Client: The target is ubiquitin-related modifier 1 homolog: MSLNIILEFNSGAELLFGNIKKREVCLTNSANSEKWNIRRLLKWMSENILTQRLDLFMRDETVRSGILILINDVDWELLGELDYELQPQDNVLFISTLHGG

The starting antibody Fv, numbered sequentially along each chain (H: heavy, L: light), is: VH: QVQLQQSGPRLVRPSQTLSLTCAISGDSSSGDIYSWSWIRQSPSRGLEWLGRTLTVFDPFNKYAVSVESRITVNPDTSRNQFTLQLNSVTPEDTALYYCARRSYRGDGRGSFQYWGQGTLVTVSS VL: QSALTQPASVSGSPGQSITISCTGTSSDDLSRALVHWYQQHPDKAPKVLLYENNKRPSGVSSRFSGSKSGNTASLTISGLQAEDQADYHCQSTGPNGYTVFGGGTKLTVL

Co-folded model of the target and the binder:
Amino acid sequence: MSLNIILEFNSGAELLFGNIKKREVCLTNSANSEKWNIRRLLKWMSENILTQRLDLFMRDETVRSGILILINDVDWELLGELDYELQPQDNVLFISTLHGG
Amino acid sequence: QVQLQQSGPRLVRPSQTLSLTCAISGDSSSGDIYSWSWIRQSPSRGLEWLGRTLTVFDPFNKYAVSVESRITVNPDTSRNQFTLQLNSVTPEDTALYYCARRSYRGDGRGSFQYWGQGTLVTVSS
Amino acid sequence: QSALTQPASVSGSPGQSITISCTGTSSDDLSRALVHWYQQHPDKAPKVLLYENNKRPSGVSSRFSGSKSGNTASLTISGLQAEDQADYHCQSTGPNGYTVFGGGTKLTVL
């Protein structure tokens, strides 16, 4: 079973992914695989589309604290964060927020 | 307490551009991300979301498919306002237009908690 | 441009409870969405009643409650009062982040 989803990047997050602001991806499962959740997506992104050092995107198996994630215009914090199960045509937006220093 | 105050013309001729402004006043936490939307209402179609911009370094806009070829939403952070431009209007664009804010944090998050007063726009020759 | 499905009107007597439904469409399935509810009195902008399916913002009476089961969300108003006579709208965010409202329900208090 496969999922087609949309990844979007803004406010500097696109710099981590080759300056591409919008990317349609097809996520595939084998019959015995776990379902696709954000945890698995982040690992996939780190291995397949990240063009910069891992520590600019990830920390401790989640996104760096300066990155906001909106799933269908809803903060992922409200949807279970890493455990959110992706659905077909989900829009996952990554926004880099600046922090001083 | 956030307030949204709308301004703009109430009569627009067909084929012209409808332009509305939404001025923002009151408490607005710096660093938070907000969604600034235009929503219109007519007796035949009810509430209809037209599009939004996010408060980010680069404007990041999303528009309803029905209007995406004709609409622009422009943030103006220096004047603490945002605007709607809807090109090539027809009488079917006659509606009560609202601006509205959605926040991603706090009480009422995810909903449109703050609305402007509404501007009734008539498109007629 | 599909609106979420709401009954066009409902009515009730003071003190009764009423429920207004909001059902998703094929393009806007509510089973995994967050649904928000708005009250709109004549000549006024909509006001948030419920967010995240069943949460009430500060200042909203506990007489308003919400639930969602599968593809249908519900707003329940208990202890119906004359001032509850208004239009009620549901709203969700569908795939790709597009915002969708229901068609609206006119509540008449008899």

Consultant: Every structure and every change in binding discussed here is predicted, not measured.

Client: Is the first trial, H:Arg109Gln + L:Gly94Lys + L:Gly97Arg, enhancing, neutral or detrimental for predicted affinity?

Consultant: Detrimental, so the starting design remains the current lead. H:Arg109 rests against target Leu78, and both glycines skim target Asn72. Long, charged side chains may crowd that loop, but the variant has no reliable pose to confirm it.

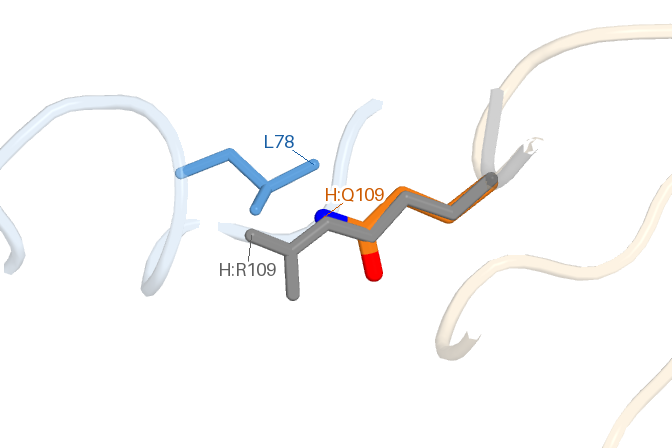
H:Arg109Gln near target Leu78, with the old side chain gray, the new one orange and the target blue. Throughout, dashed lines are the polar contacts of just the one model drawn; the description keeps to bonds found in a majority of the models.

Client: Does H:Phe60Ile strengthen or weaken the modelled complex?

Consultant: It strengthens it greatly and gives a new lead. In CDR-H2, phenylalanine lies against target Glu8, Asn10 and Leu93. Isoleucine keeps the latter two, while H:Val56 gains contact with target Asn10 and H:Phe57 with target Ser11. The smaller, branched side chain probably lets the loop settle closer, outweighing the lost salt bridge between H:Lys62 and target Glu8.

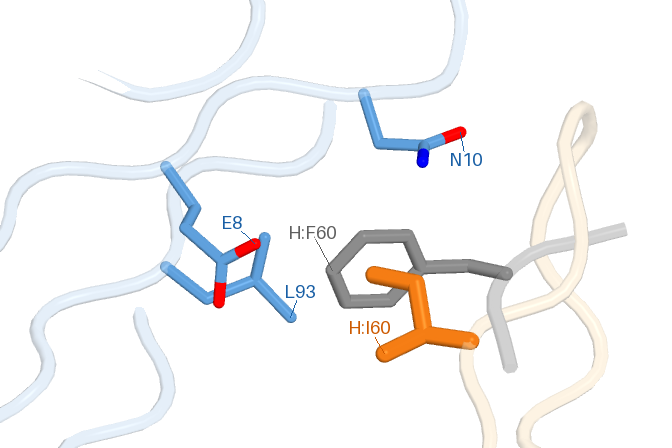
H:Phe60Ile with target Glu8, Asn10 and Leu93.

Client: Does H:Arg52Trp make the antibody bind better?

Consultant: No, it is predicted to bind far worse. Arginine forms a salt bridge with target Asp73, whereas tryptophan only leans against it. The bulky ring likely covers the carboxylate without giving it a polar partner.

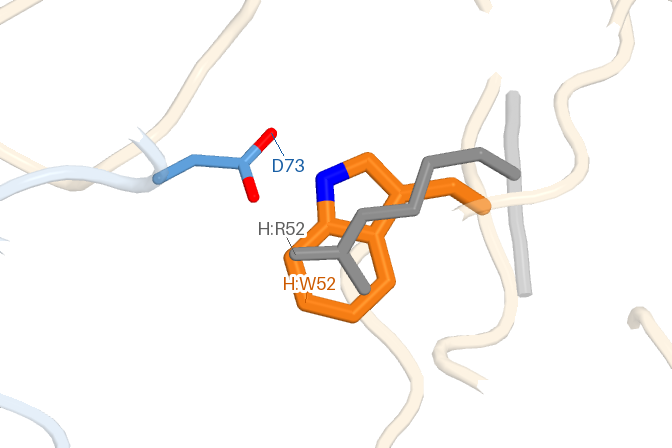
H:Arg52Trp with target Asp73.

Client: Would L:Arg32Tyr count as affinity-maturing?

Consultant: No, it erodes predicted affinity. In the current lead, this CDR-L1 arginine just grazes target Tyr84, Glu85 and Gln87. Tyrosine sits more fully against that glutamine, but perhaps a positive charge near an acidic surface is worth more.

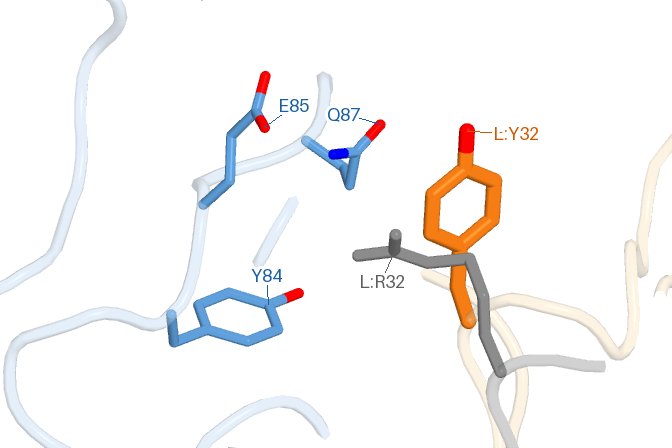
L:Arg32Tyr with target Tyr84, Glu85 and Gln87.

Client: How would you classify H:Tyr104Lys + L:Arg32Pro + L:Gly97Phe?

Consultant: As strongly detrimental to predicted affinity. The edits remove the H:Tyr104 ring from target Leu70 and Asp73, put a rigid proline in CDR-L1, and add bulk where L:Gly97 brushes target Asn72 and Asp73. No dependable pose emerges, and any of them could be responsible.

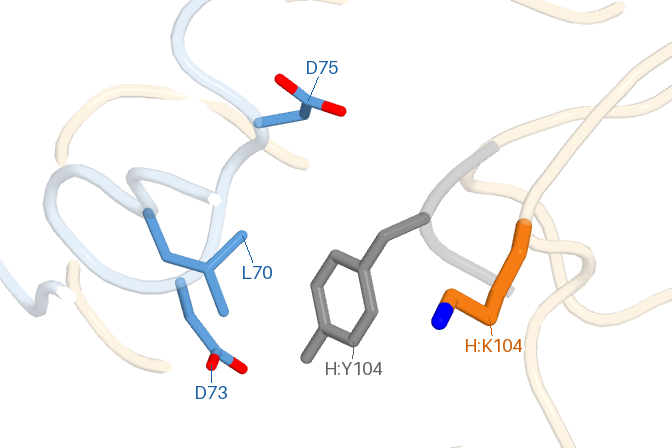
H:Tyr104Lys laid onto the earlier design's pose, with target Leu70, Asp73 and Asp75.

Client: Does H:Ile33Leu + H:Arg105Lys + L:Pro95Gln strengthen or weaken the complex?

Consultant: Neither, by prediction, so the current lead stays. H:Leu33 fits against target Leu68, Leu70 and Ile95, a hydrophobic patch the isoleucine hardly reaches, and L:Gln95 hydrogen-bonds to the backbone of target Pro88. However, H:Lys105 fails to keep arginine's salt bridge to target Asp75, and some contacts with target Asn10 and Asp73 disappear. Gains and losses seem to cancel.

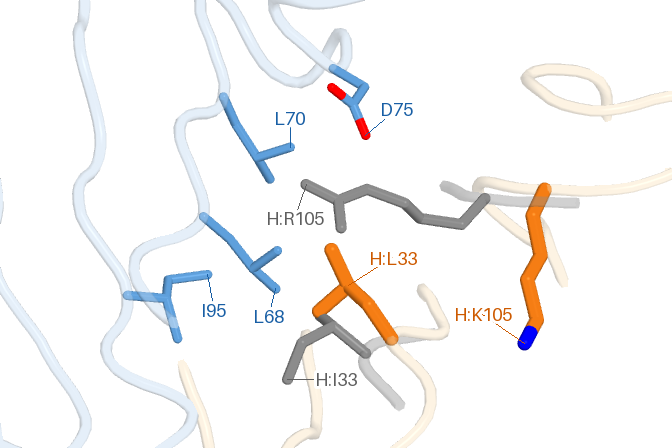
H:Ile33Leu and H:Arg105Lys with target Leu68, Leu70, Asp75 and Ile95.

Client: Does H:Arg52His + H:Val56Asn + L:Gly94Ser improve binding?

Consultant: No, expected binding is worse. The shorter histidine scarcely reaches target Asp73, so that salt bridge goes. Polar H:Asn56 gives up valine's packing against target Asn10 and Ile95, and neighbouring H:Phe57 lets go of target Ser11. L:Ser94 makes no lasting contact to compensate.

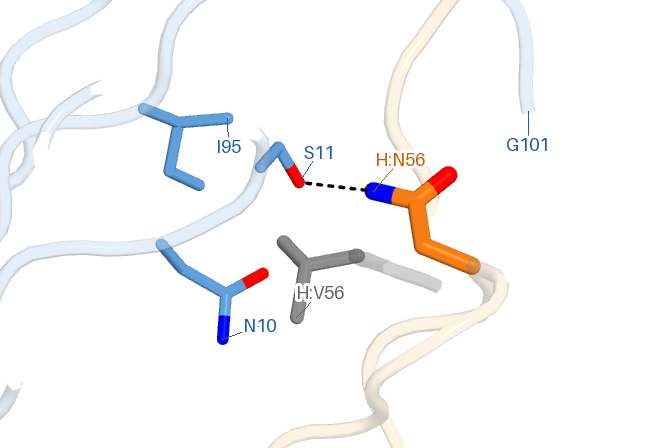
H:Val56Asn with target Asn10, Ser11, Ile95 and Gly101.

Client: Is H:Asp58His an affinity-maturing edit?

Consultant: No, computed affinity drops. Aspartate makes a salt bridge to target Lys21 and a backbone hydrogen bond to target Asn10. Histidine merely brushes target Asn10 and Ser11, and H:Phe57 loses its backbone bond to that serine. The small acidic residue probably helps seat this turn.

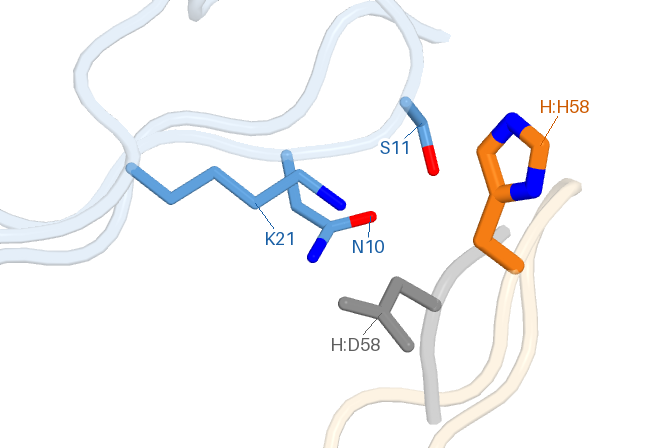
H:Asp58His with target Asn10, Ser11 and Lys21.

Client: Is H:Arg52Asn + H:Val56Lys + H:Asp58Leu enhancing, neutral or detrimental?

Consultant: Severely detrimental in the prediction. The edits remove charges paired with target Asp73 and Lys21, and put lysine where valine meets hydrophobic target Ile95. Each is a plausible cost, though the variant cannot be placed with confidence.

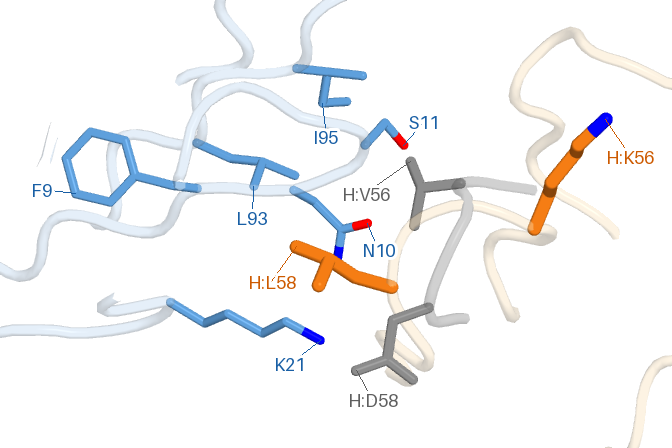
H:Asp58Leu and H:Val56Lys laid onto the earlier design's pose, near target Asn10, Ser11, Lys21 and Ile95.

Client: Does H:Arg52His + H:Tyr104Ala + H:Arg105Lys strengthen or weaken the complex?

Consultant: It sharply weakens the modelled complex. The original residues hold target Asp73, Leu70 and Asp75 through salt bridges and ring packing. Shortening them together presumably strips that patch of partners, but the new contacts are uncertain.

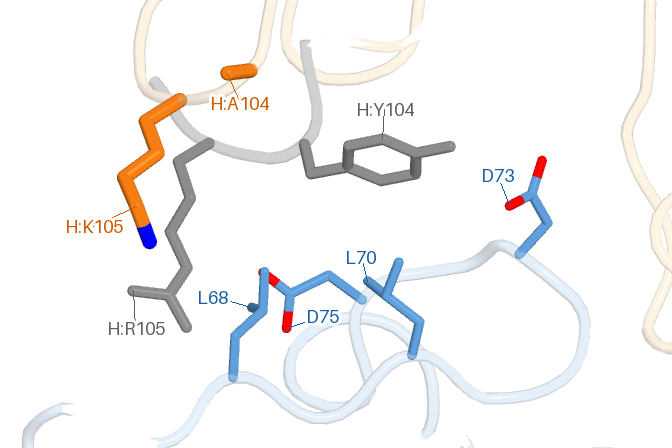
H:Arg105Lys and H:Tyr104Ala laid onto the earlier design's pose, with target Leu68, Leu70, Asp73 and Asp75.

Client: Does H:Phe57Leu + H:Tyr104Asp + L:Leu34Val make it bind better?

Consultant: No, predicted binding falls. H:Leu57 still holds target Ser11, though the backbone bond to target Asn10 goes, and L:Val34 still meets target Leu78. H:Asp104 abandons target Leu70 and lies against target Asp75. Acid beside acid is the likeliest problem, even with a new hydrogen bond from H:Arg102 to the backbone of target Asp73.

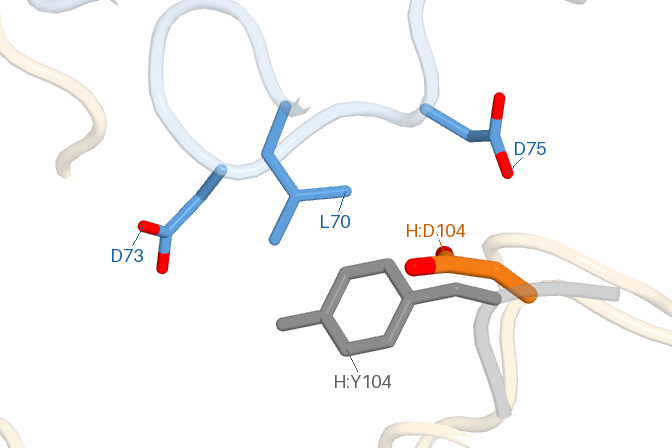
H:Tyr104Asp with target Leu70, Asp73 and Asp75.

Client: Would H:Leu54Val + H:Arg102Glu + H:Tyr104Phe mature affinity?

Consultant: No, it badly erodes computed affinity, leaving no trustworthy pose. I suspect the charge reversal, since H:Arg102 pairs with target Asp73, which glutamate should repel. The other edits look milder, though neither is tested alone: H:Leu54 only skims target Leu70 and Leu93, and H:Phe104 retains a ring.

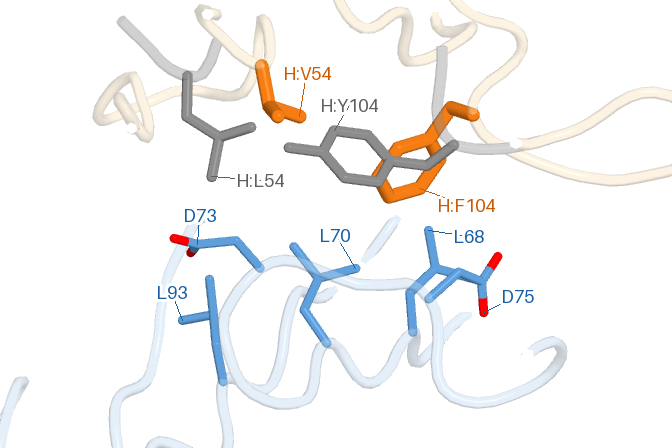
H:Tyr104Phe and H:Leu54Val with target Leu68, Leu70, Asp73, Asp75 and Leu93.

Client: How would you classify L:Pro95Ser + L:Asn96Gly?

Consultant: As enhancing predicted affinity, and this becomes the current lead. Both original CDR-L3 residues only graze target Asn72. Now L:Gly96 makes a backbone hydrogen bond to it, and L:Ser95 also brushes target Pro88 and Gln89, although H:Tyr104 eases off target Asp73. Together, the edits may free the loop to present its backbone.

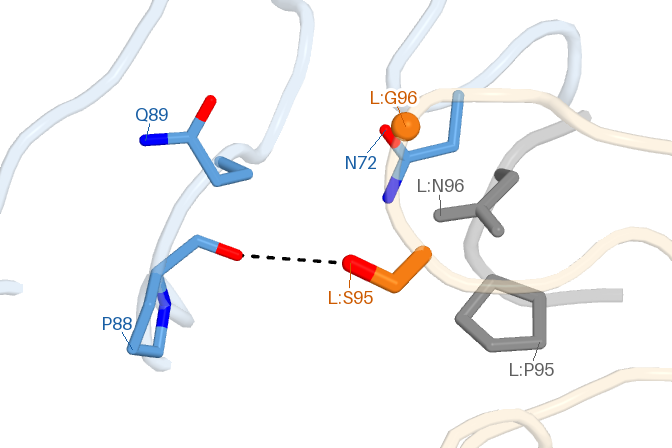
L:Asn96Gly and L:Pro95Ser with target Asn72, Pro88 and Gln89.

Client: Does H:Arg52Tyr + H:Gly106Lys + L:Gly97Ala strengthen or weaken the complex?

Consultant: It strengthens the predicted complex, and all three edits carry forward. H:Tyr52 replaces the salt bridge to target Asp73 with packing and a hydrogen bond, which tryptophan lacks there. H:Tyr104 also bonds to that aspartate and H:Lys62 regains target Glu8, while L:Gly96 loses its bond to target Asn72. Neither H:Lys106 nor L:Ala97 touches the target consistently, but indirect effects are possible, so the credit belongs to the set.

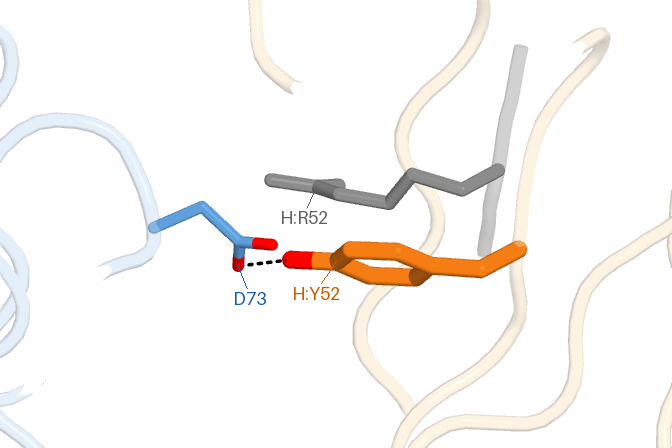
H:Arg52Tyr with target Asp73.

Client: Does H:Tyr52Arg + H:Val56Tyr + H:Tyr104Leu improve binding?

Consultant: No, it is expected to bind worse. H:Arg52 restores its salt bridge to target Asp73, but H:Leu104 loses tyrosine's hydrogen bond there and hardly reaches target Leu70. H:Tyr56 extends onto target Ser11, while H:Phe57 and H:Asp58 lose their backbone bonds to it, suggesting crowding. New bonds to target Lys21, Asn72 and Gln89 apparently fall short of compensating.

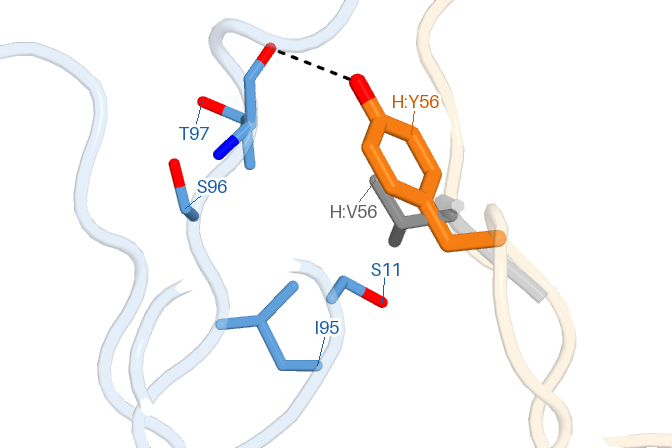
H:Val56Tyr with target Ser11, Ile95, Ser96 and Thr97.

Client: Is H:Gly31Ser + H:Val56Tyr + L:Thr93Asn affinity-maturing?

Consultant: No, modelled affinity declines. H:Ser31 stays off the target, H:Tyr56 adds contact with target Ser11 and His99, and L:Asn93 bonds to the backbone of target Asn72. Yet hydrogen bonds from H:Asp58 to target Ser11 and from H:Tyr104 to target Asp73 vanish again. They may matter more than the added contacts, even new salt bridges to target Lys21 and Asp75.

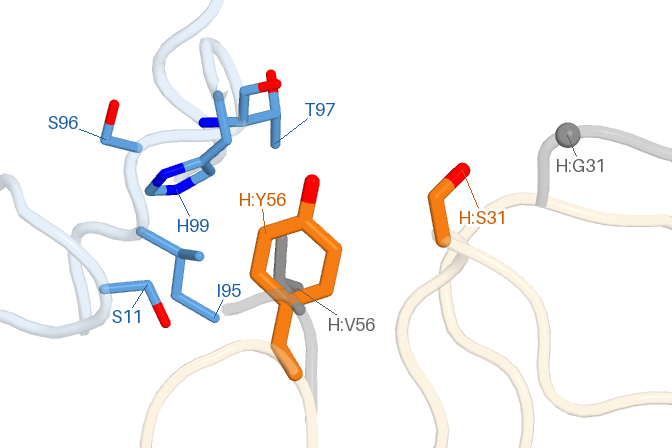
H:Val56Tyr and H:Gly31Ser with target Ser11, Ile95, Thr97 and His99.

Client: Is H:Tyr52Arg alone enhancing, neutral or detrimental?

Consultant: Neutral for predicted affinity, so the current lead keeps tyrosine. A salt bridge to target Asp73 replaces the hydrogen bond and packing, and CDR-H2 contacts shift from target Ser11 and His99 toward Asn10. Either residue seems to satisfy the aspartate, so tyrosine alone probably does not explain the earlier gain.

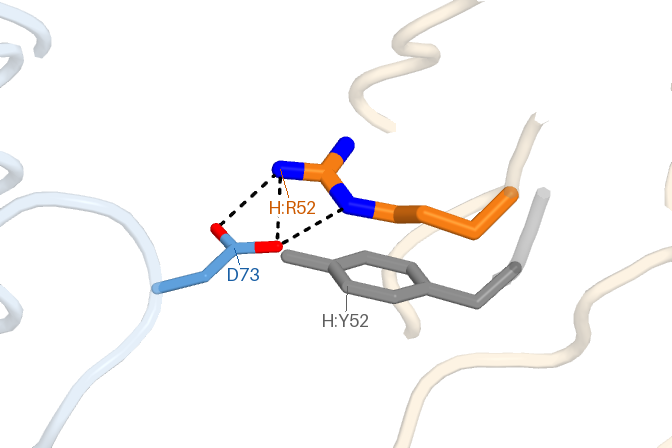
H:Tyr52Arg with target Asp73.

Client: Which design is best overall?

Consultant: The one carrying H:Arg52Tyr + H:Phe60Ile + H:Gly106Lys + L:Pro95Ser + L:Asn96Gly + L:Gly97Ala, predicted to bind far better than the start: VH: QVQLQQSGPRLVRPSQTLSLTCAISGDSSSGDIYSWSWIRQSPSRGLEWLGYTLTVFDPINKYAVSVESRITVNPDTSRNQFTLQLNSVTPEDTALYYCARRSYRKDGRGSFQYWGQGTLVTVSS VL: QSALTQPASVSGSPGQSITISCTGTSSDDLSRALVHWYQQHPDKAPKVLLYENNKRPSGVSSRFSGSKSGNTASLTISGLQAEDQADYHCQSTGSGAYTVFGGGTKLTVL

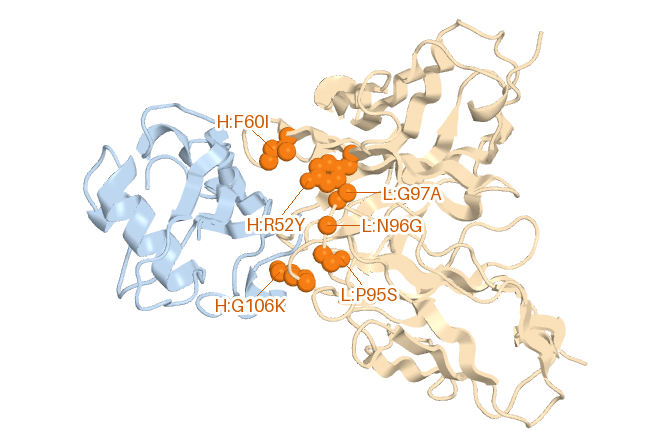
The final complex, with the target pale blue, the binder pale orange and side chains that differ from the start as orange spheres.

Client: What does this target want from a binder?

Consultant: The predictions favor positive charges and hydrogen-bond donors around its acidic patch. Target Asp73 takes H:Arg102, H:Tyr104 and either tyrosine or arginine at H:52. H:Arg105 pairs with target Asp75 and H:Arg109 with target Glu77, while L:Leu34 covers target Leu78 and L:Arg32 bonds to target Tyr84 and Glu85.

Over target Leu93 and Ile95, they favor compact hydrophobic residues, H:Val56 and especially H:Ile60, with H:Phe57 and H:Asp58 making backbone bonds to target Ser11. Small CDR-L3 residues appear to suit target Asn72.

They argue against tryptophan at H:52, histidine at H:58 and tyrosine at L:32. Less certainly, because those edits come in groups, they also disfavor acids at H:102 or H:104, losing the H:104 ring, polar or bulky residues at H:56, and large side chains at L:97.